The target is an acetyltransferase from Lactobacillales.

Target sequence: MFLIKKLENPTQEEINCILDIWLNSNIEAHSFIPKDYWLNNYDDVKSALPKAELLVSYDLETITGFLGLIDGYIAGIFVKSKYRSLGIGSKLLDTAREHNNKLVLNVYSKNLKAIEFYSNNGFKKVKESIDLETNEPEYQFIWTKK

Starting minibinder sequence: MYEIYRRMTPSELLAVLDRVEAALFERLGPDAPRMTADDADDEVDRRLFALRSFLKYELFRRLGKPPI

A model of the two together, with the target as the first chain:
Amino acid sequence: MFLIKKLENPTQEEINCILDIWLNSNIEAHSFIPKDYWLNNYDDVKSALPKAELLVSYDLETITGFLGLIDGYIAGIFVKSKYRSLGIGSKLLDTAREHNNKLVLNVYSKNLKAIEFYSNNGFKKVKESIDLETNEPEYQFIWTKK
Amino acid sequence: MYEIYRRMTPSELLAVLDRVEAALFERLGPDAPRMTADDADDEVDRRLFALRSFLKYELFRRLGKPPI
């Protein structure tokens, strides 16, 4: 059974584990972007992760996924490859919804699986733009609590 | 004016964010990381909280991308 917790004061080992999930998930999901983009940002993401609210999924003591949250902005939902399709992403999202009346994220338009996931979870597309960092089209999605 | 921060690298944004957080800690003490602009009684503190929020958003919109 997967347990979701807010991770406060992460250890260096916890940060490294989360960072590996971030790296591998982005490389796997975003093949239309050169792998070096993610590798070149690795150190900056490592330094930035403690600045976000981190909701973390555990199988016993093993980290299986996480959600990064900044004032209702979802920086992403990341699930270890081995643990995908087990409902972890939806559980992380439900936890974020407990204390937020509105959630916002950006997703590359070419990531069809992520778009389907958010649409199935009550998010609506509200904006289209270009990510200036990668020059890839992206959509902004919003969820609002009823 | 937030336009100057939009031109910064992630490393530069992190450095500014650290300075803002340090200033809030010095002014408000160890509870500052859990406080927001809504908690501010002082205009300087309100501006620092707003800048902290903007810097975090700008940083993570560039570095975080939801793969699902």

All structures and binding effects described here are computed estimates, and only experiments could confirm them.

The first trial combines P10I, Y57H, F60G and P66G, and is predicted to be beneficial. In the binder's second helix, I10 rests against the target's D44, as the proline did. In the third helix, H57 stays against target Y73 and adds a hydrogen bond to the backbone of target D71. The glycines give up packing: F60 lay across a patch including target A48, L49 and I70, and P66, in the C-terminal tail, met target G76, N106 and Y118. Meanwhile, binder R61 gains a salt bridge to target E138. Smaller residues may let the binder settle differently, though no single mutation can take the credit. This design becomes the running best.

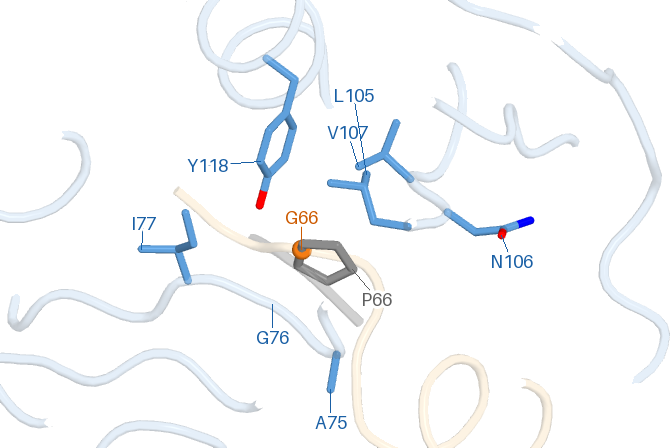
P66G near target G76, N106 and Y118, with the old side chain in gray, the new one in orange and the target's residues in blue. The close-ups each come from a single predicted structure, whose polar contacts are dashed; the discussion ignores those that don't recur across predictions.

Next come L14V, L17V, D18G and I68K, which rank far worse than the running best. The valines offer less surface to the target's K51, and G18 forfeits a salt bridge with it. At the binder's tip, the lysine leaves the hydrophobic patch of target I77, A114 and F117 and ends up near target R84, which shares its positive charge. Damage at either site could explain the result.

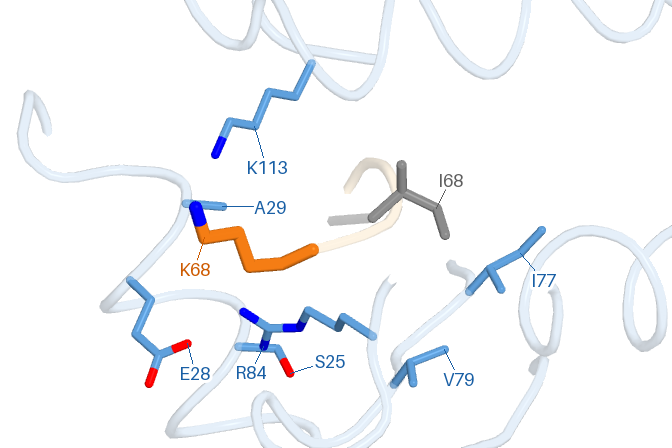
I68K, shown with target A29, I77 and R84.

Trial 3 restores two starting residues with I10P and H57Y, and the design is predicted to bind worse. Binder P10 still touches target D44. Y57 trades the hydrogen bond to the target's D71 backbone for bonds to target N106 and Q140. Since both glycines remain, the result suggests that I10, H57 or the pair contributes to the earlier gain.

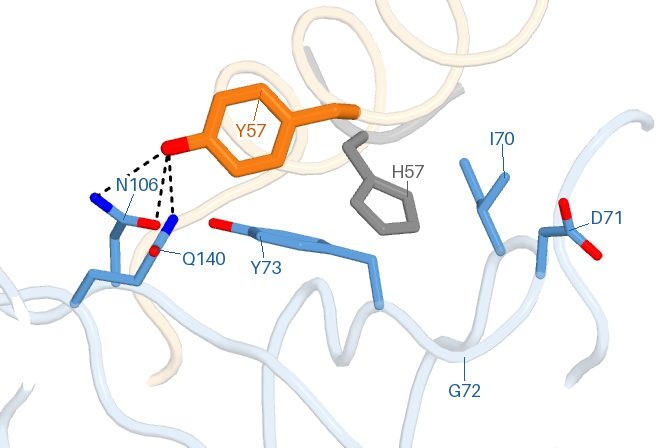
H57Y among target D71, Y73, N106 and Q140.

Pairing E21Q with G60P gives a large predicted loss. Glutamine removes the charge that paired binder E21 with target K51. P60 sits more snugly against target I70, Y73 and A75 than glycine did, but proline lacks the backbone NH that a helix needs. It may distort the third helix, consistent with binder H57 losing its hydrogen bond to target D71.

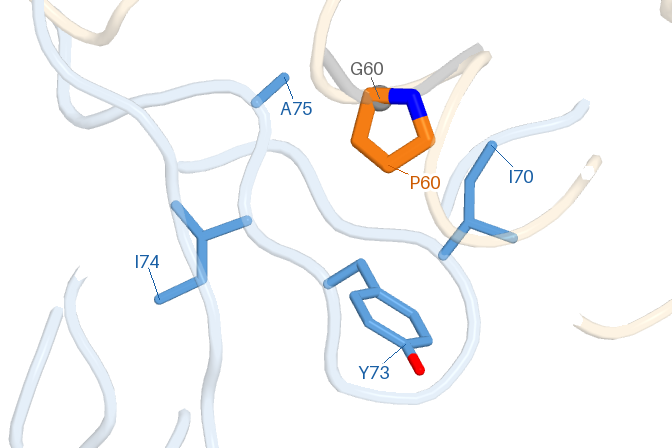
G60P beside target I70, Y73 and A75.

With I10V, S53K, R62V and I68L, trial 5 yields a poorer predicted binder. V10 keeps the contact with target D44, and K53 forms a new salt bridge with target D71. However, V62 gives up the arginine's salt bridge to target E133, and L68 retains target I77 and F117 but no longer reaches A114. The new charge pair apparently does not make up for the other changes.

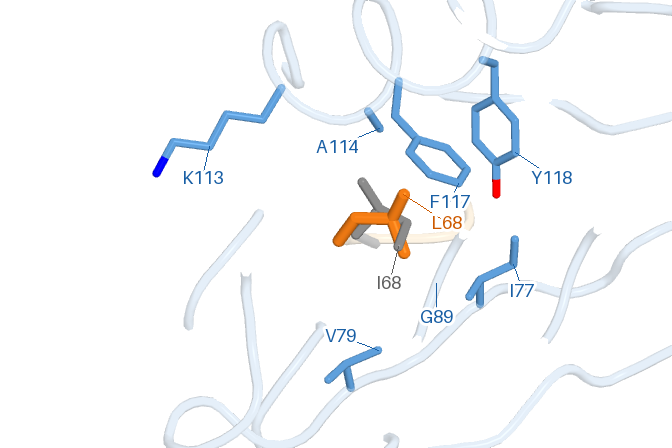
I68L with target I77, A114 and F117.

H57N and L63Y together rank worse. Binder N57 remains against target Y73 but loses the hydrogen bond to the D71 backbone. Y63, near the end of the third helix, keeps the leucine's contacts, extends to target I70 and A75, and hydrogen bonds to the backbone of target A48 and L49. Those additions do not explain a loss, so the cost may lie at position 57 or in accommodating the bulky ring.

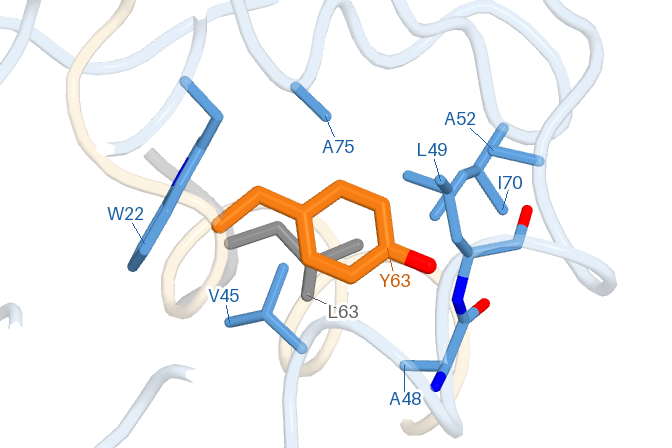
L63Y surrounded by target V45, A48, L49 and I70.

Trial 7 introduces K56Y, L63N, K65D and P67K, and is predicted to be strongly deleterious. The binder cannot be placed reliably, so only the old contacts offer clues. Binder K65 formed a salt bridge with target D131, which an aspartate would be expected to repel. N63 puts a polar group where leucine met target V45 and A48. The other mutations replace residues that lay against target I70 and D71 (K56) and target S25, N26 and F78 (P67).

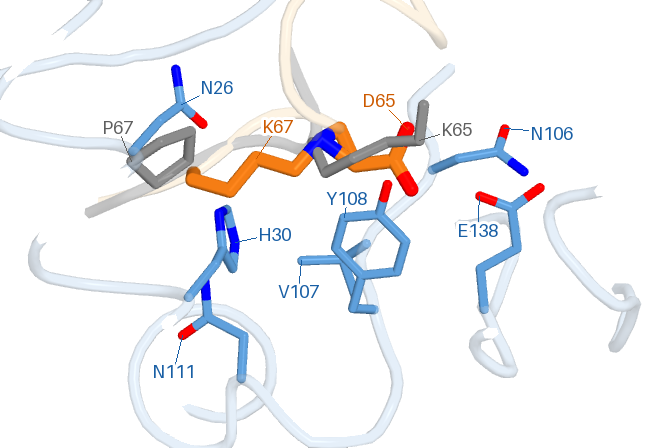
K65D and P67K, with target N26, Y108, N111 and E138.

The combination of R6W, K56R, R61I and I68F is predicted to bind worse. W6, in the first helix, removes a positive charge near target K127 but finds no lasting contact, while R56 adds a salt bridge to target D71. Against these, I61 loses the arginine's salt bridges to target D131 and E138, and F68 only grazes the patch that isoleucine occupied. Both losses probably matter.

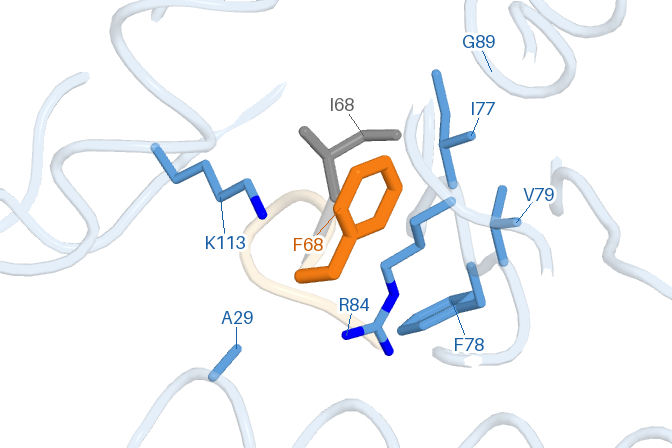
I68F near target I77, F78 and R84.

Trial 9 changes the tail with K65R and P67A, for a predicted gain. Arginine's broad guanidinium group can serve several partners at once: R65 keeps the salt bridge to target D131, adds one to E133, and hydrogen bonds to target Y37 and Y108. The backbone of binder A67 bonds to target N111, and that of binder G66 now bonds to target N106 and Y118. Removing the proline may free the tail to adopt this fit. Both mutations are carried forward in the running best.

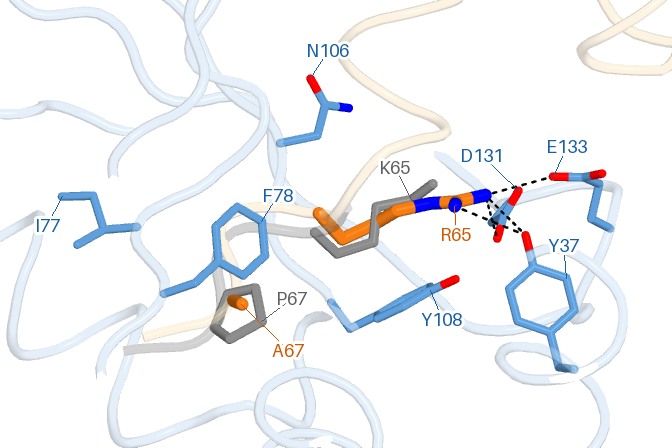
K65R and P67A with target Y37, F78, Y108, D131 and E133.

R61L with R62Y ranks far worse, and no dependable binding arrangement emerges. In the running best, binder R61 pairs with target D131 and E138, and binder R62 with target E133. Neither replacement is charged, so the likely cause is lost attraction to this acidic cluster.

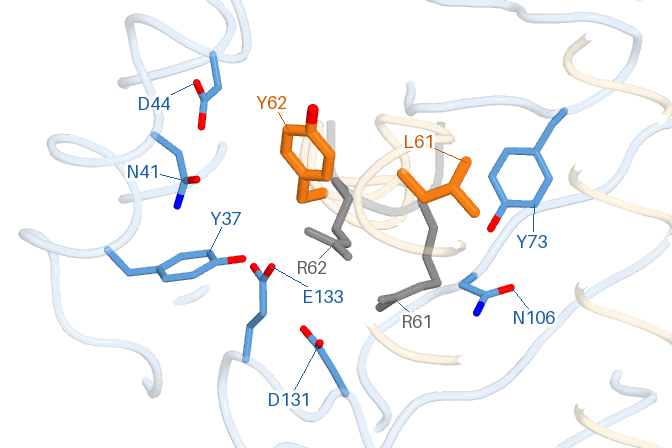
R61L and R62Y, shown with target Y73, D131 and E133.

A much poorer predicted binder comes from K56P and G66E. P56 loses contact with target I70 and places a proline inside the third helix. E66 makes new contacts, including a hydrogen bond to the backbone of target I77, but the glycine's backbone bonds to target A75 and N106 disappear. A side chain here may push the tail out of register, although helix distortion could also be responsible.

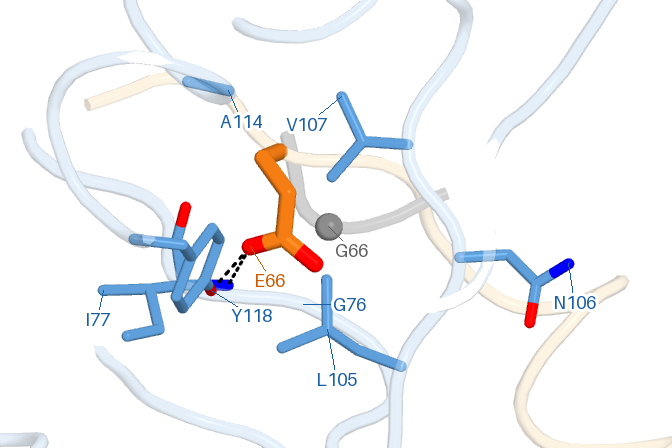
G66E among target G76, I77, N106 and Y118.

In trial 12, K56Y, H57W, G64F and R65S bring a large predicted loss. Binder Y56 loses touch with target D71, while W57 preserves the histidine's contacts. F64 fills space among target W22, V45, L49 and F78 that glycine left largely empty. Yet S65 is too short and uncharged to replace the arginine's salt bridges and tyrosine hydrogen bonds, and binder G66 loses its bonds to target N106 and Y118. The extra hydrophobic packing seems unable to offset this disruption.

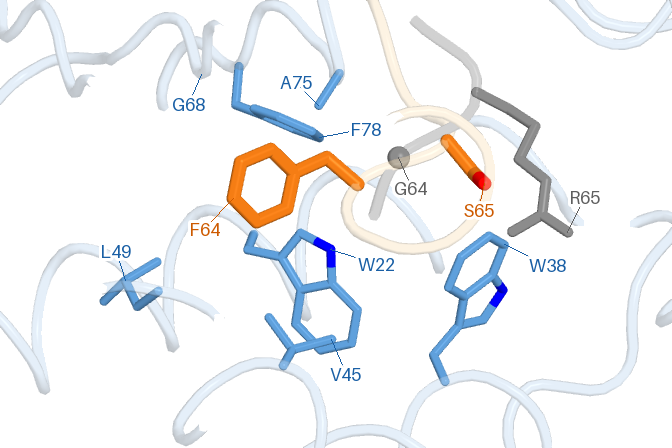
R65S and G64F with target W22, W38, V45 and F78.

S53H and L63I are predicted to bind better. In the binder's third helix, S53 only brushed target D71, whereas the longer histidine hydrogen bonds to it. I63 keeps the leucine's contacts with target V45, A48 and A75, along with the backbone bond to target W22. The new hydrogen bond is the visible difference, though isoleucine's shape may help too. The running best takes on both mutations.

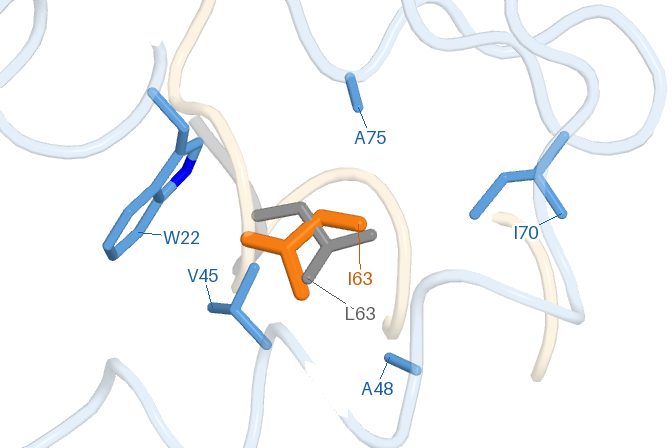
L63I next to target W22, V45, A48 and A75.

Trial 14, with R6S and L59E, is predicted to be highly deleterious and leaves the binder's position uncertain. S6 removes a like charge near target K127, which should be harmless in itself. Binder L59 rested against target A48 and K51, so the more plausible culprit is glutamate in a place suited to a nonpolar side chain, despite the nearby lysine.

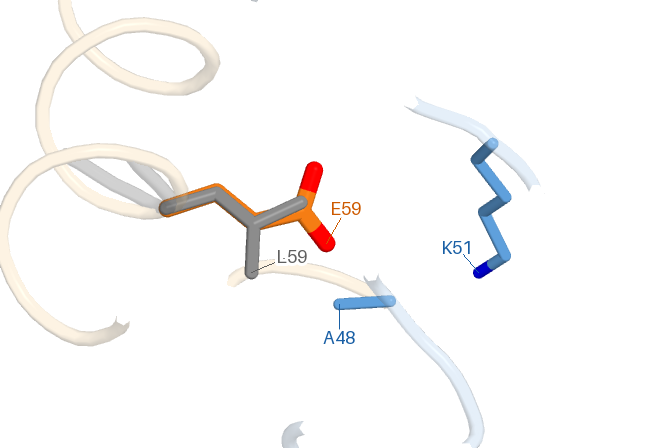
L59E beside target A48 and K51.

The set I10L, L17S, E21G and L59F ranks far worse. Binder L10 adds contact with target V45, but the other replacements all let go of target K51: S17 loses the leucine's packing, G21 loses the salt bridge, and F59 merely skims target I70. This suggests that the lysine is an important anchor, held by both its hydrocarbon stem and its charged tip.

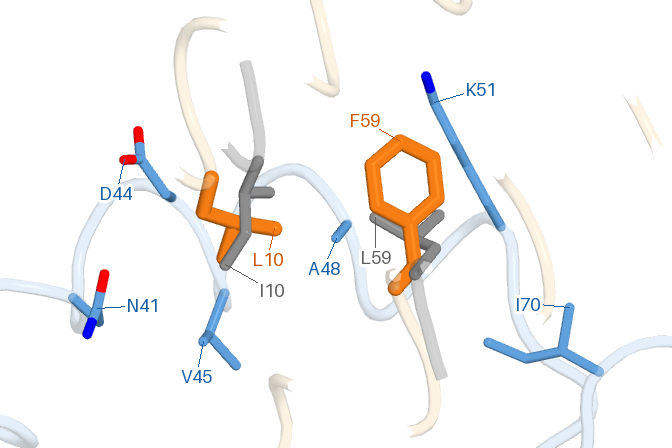
I10L and L59F with target D44, V45, K51 and I70.

I10T and L17G also make a far poorer predicted binder. T10 still meets target D44, but G17 has no side chain to lay against target K51. Binder S11 loses its hydrogen bond to target D44, and binder E21 its salt bridge to target K51. Glycine tends to destabilize helices, so the second helix may be loosening more broadly.

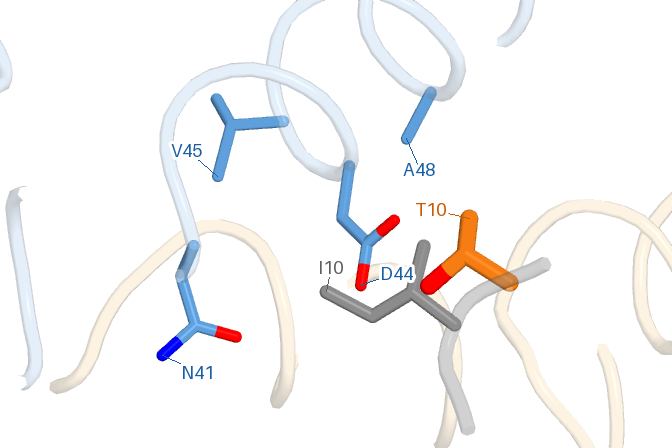
I10T near target N41, D44 and V45.

Trial 17 applies L14V, K56R, R61F and A67E, and the predicted loss is large. Binder V14 retains only target A48, and F61 gives up the salt bridges to target D131 and E138. R56 gains a salt bridge to target D71 and E67 a hydrogen bond to target N26, but binder R65 loses its bonds to target Y37, Y108 and E133. As before, the new contacts seem a poor exchange for those of the arginines.

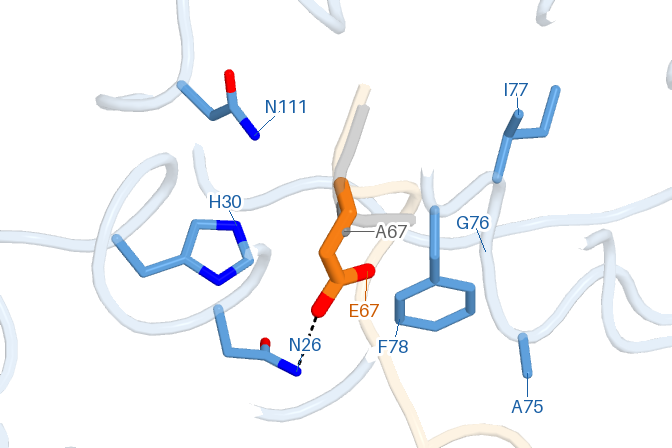
A67E with target N26, H30, F78 and N111.

L14Y and R65M are predicted to be deleterious. Binder Y14 loses contact with target S47, and binder L17, D18 and E21 all disengage from target K51, perhaps displaced by the ring. M65 keeps the backbone bond to target A75 and lies against target Y108, but it cannot reproduce the arginine's salt bridges or side-chain hydrogen bonds.

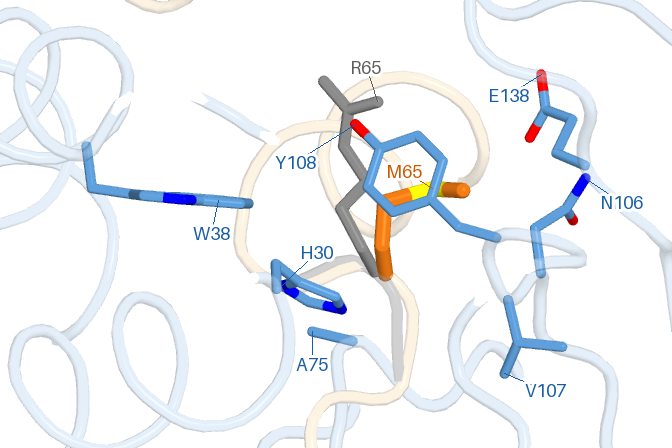
R65M among target W38, A75, Y108 and E138.

The overall best design is the one from trial 13. It carries P10I, S53H, Y57H, F60G, L63I, K65R, P66G and P67A, ranks far better than the start, and has a confidently predicted interface.

Final sequence: MYEIYRRMTISELLAVLDRVEAALFERLGPDAPRMTADDADDEVDRRLFALRHFLKHELGRRIGRGAI

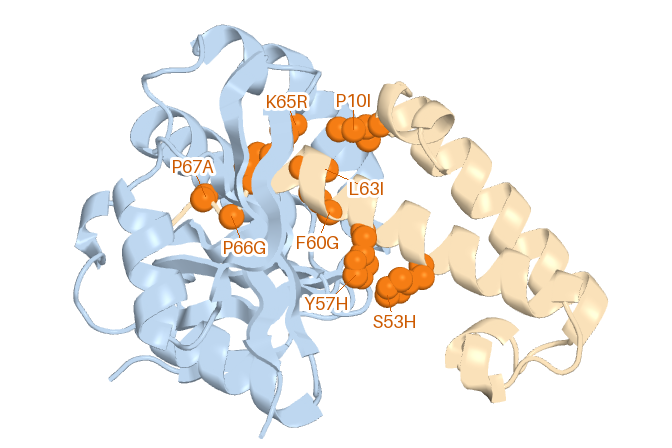
The whole final complex, with the target in pale blue, the binder in pale orange and the side chains that differ from the start as orange spheres.

Because the mutations came in groups, preferences at individual positions remain inferences. The predictions favor arginines at binder positions 61, 62 and 65, facing the target's acidic D131, E133 and E138. They also favor enclosing target K51, with binder leucines at 14, 17 and 59 for packing and binder D18 and E21 for charge pairing. Histidines at binder positions 53 and 57 suit target D71, while isoleucines at 10, 63 and 68 fit against target D44, V45 and I77, respectively. Small residues at binder positions 60, 66 and 67 appear to suit the close approach, with the tail bonding to the target through its backbone.

The predictions argue against removing those arginines, weakening the hold on target K51, putting proline within the third helix, or placing charged or polar side chains at binder positions 59, 63 and 68. Extra bulk or a new salt bridge is not expected to help when it comes at the expense of these anchors.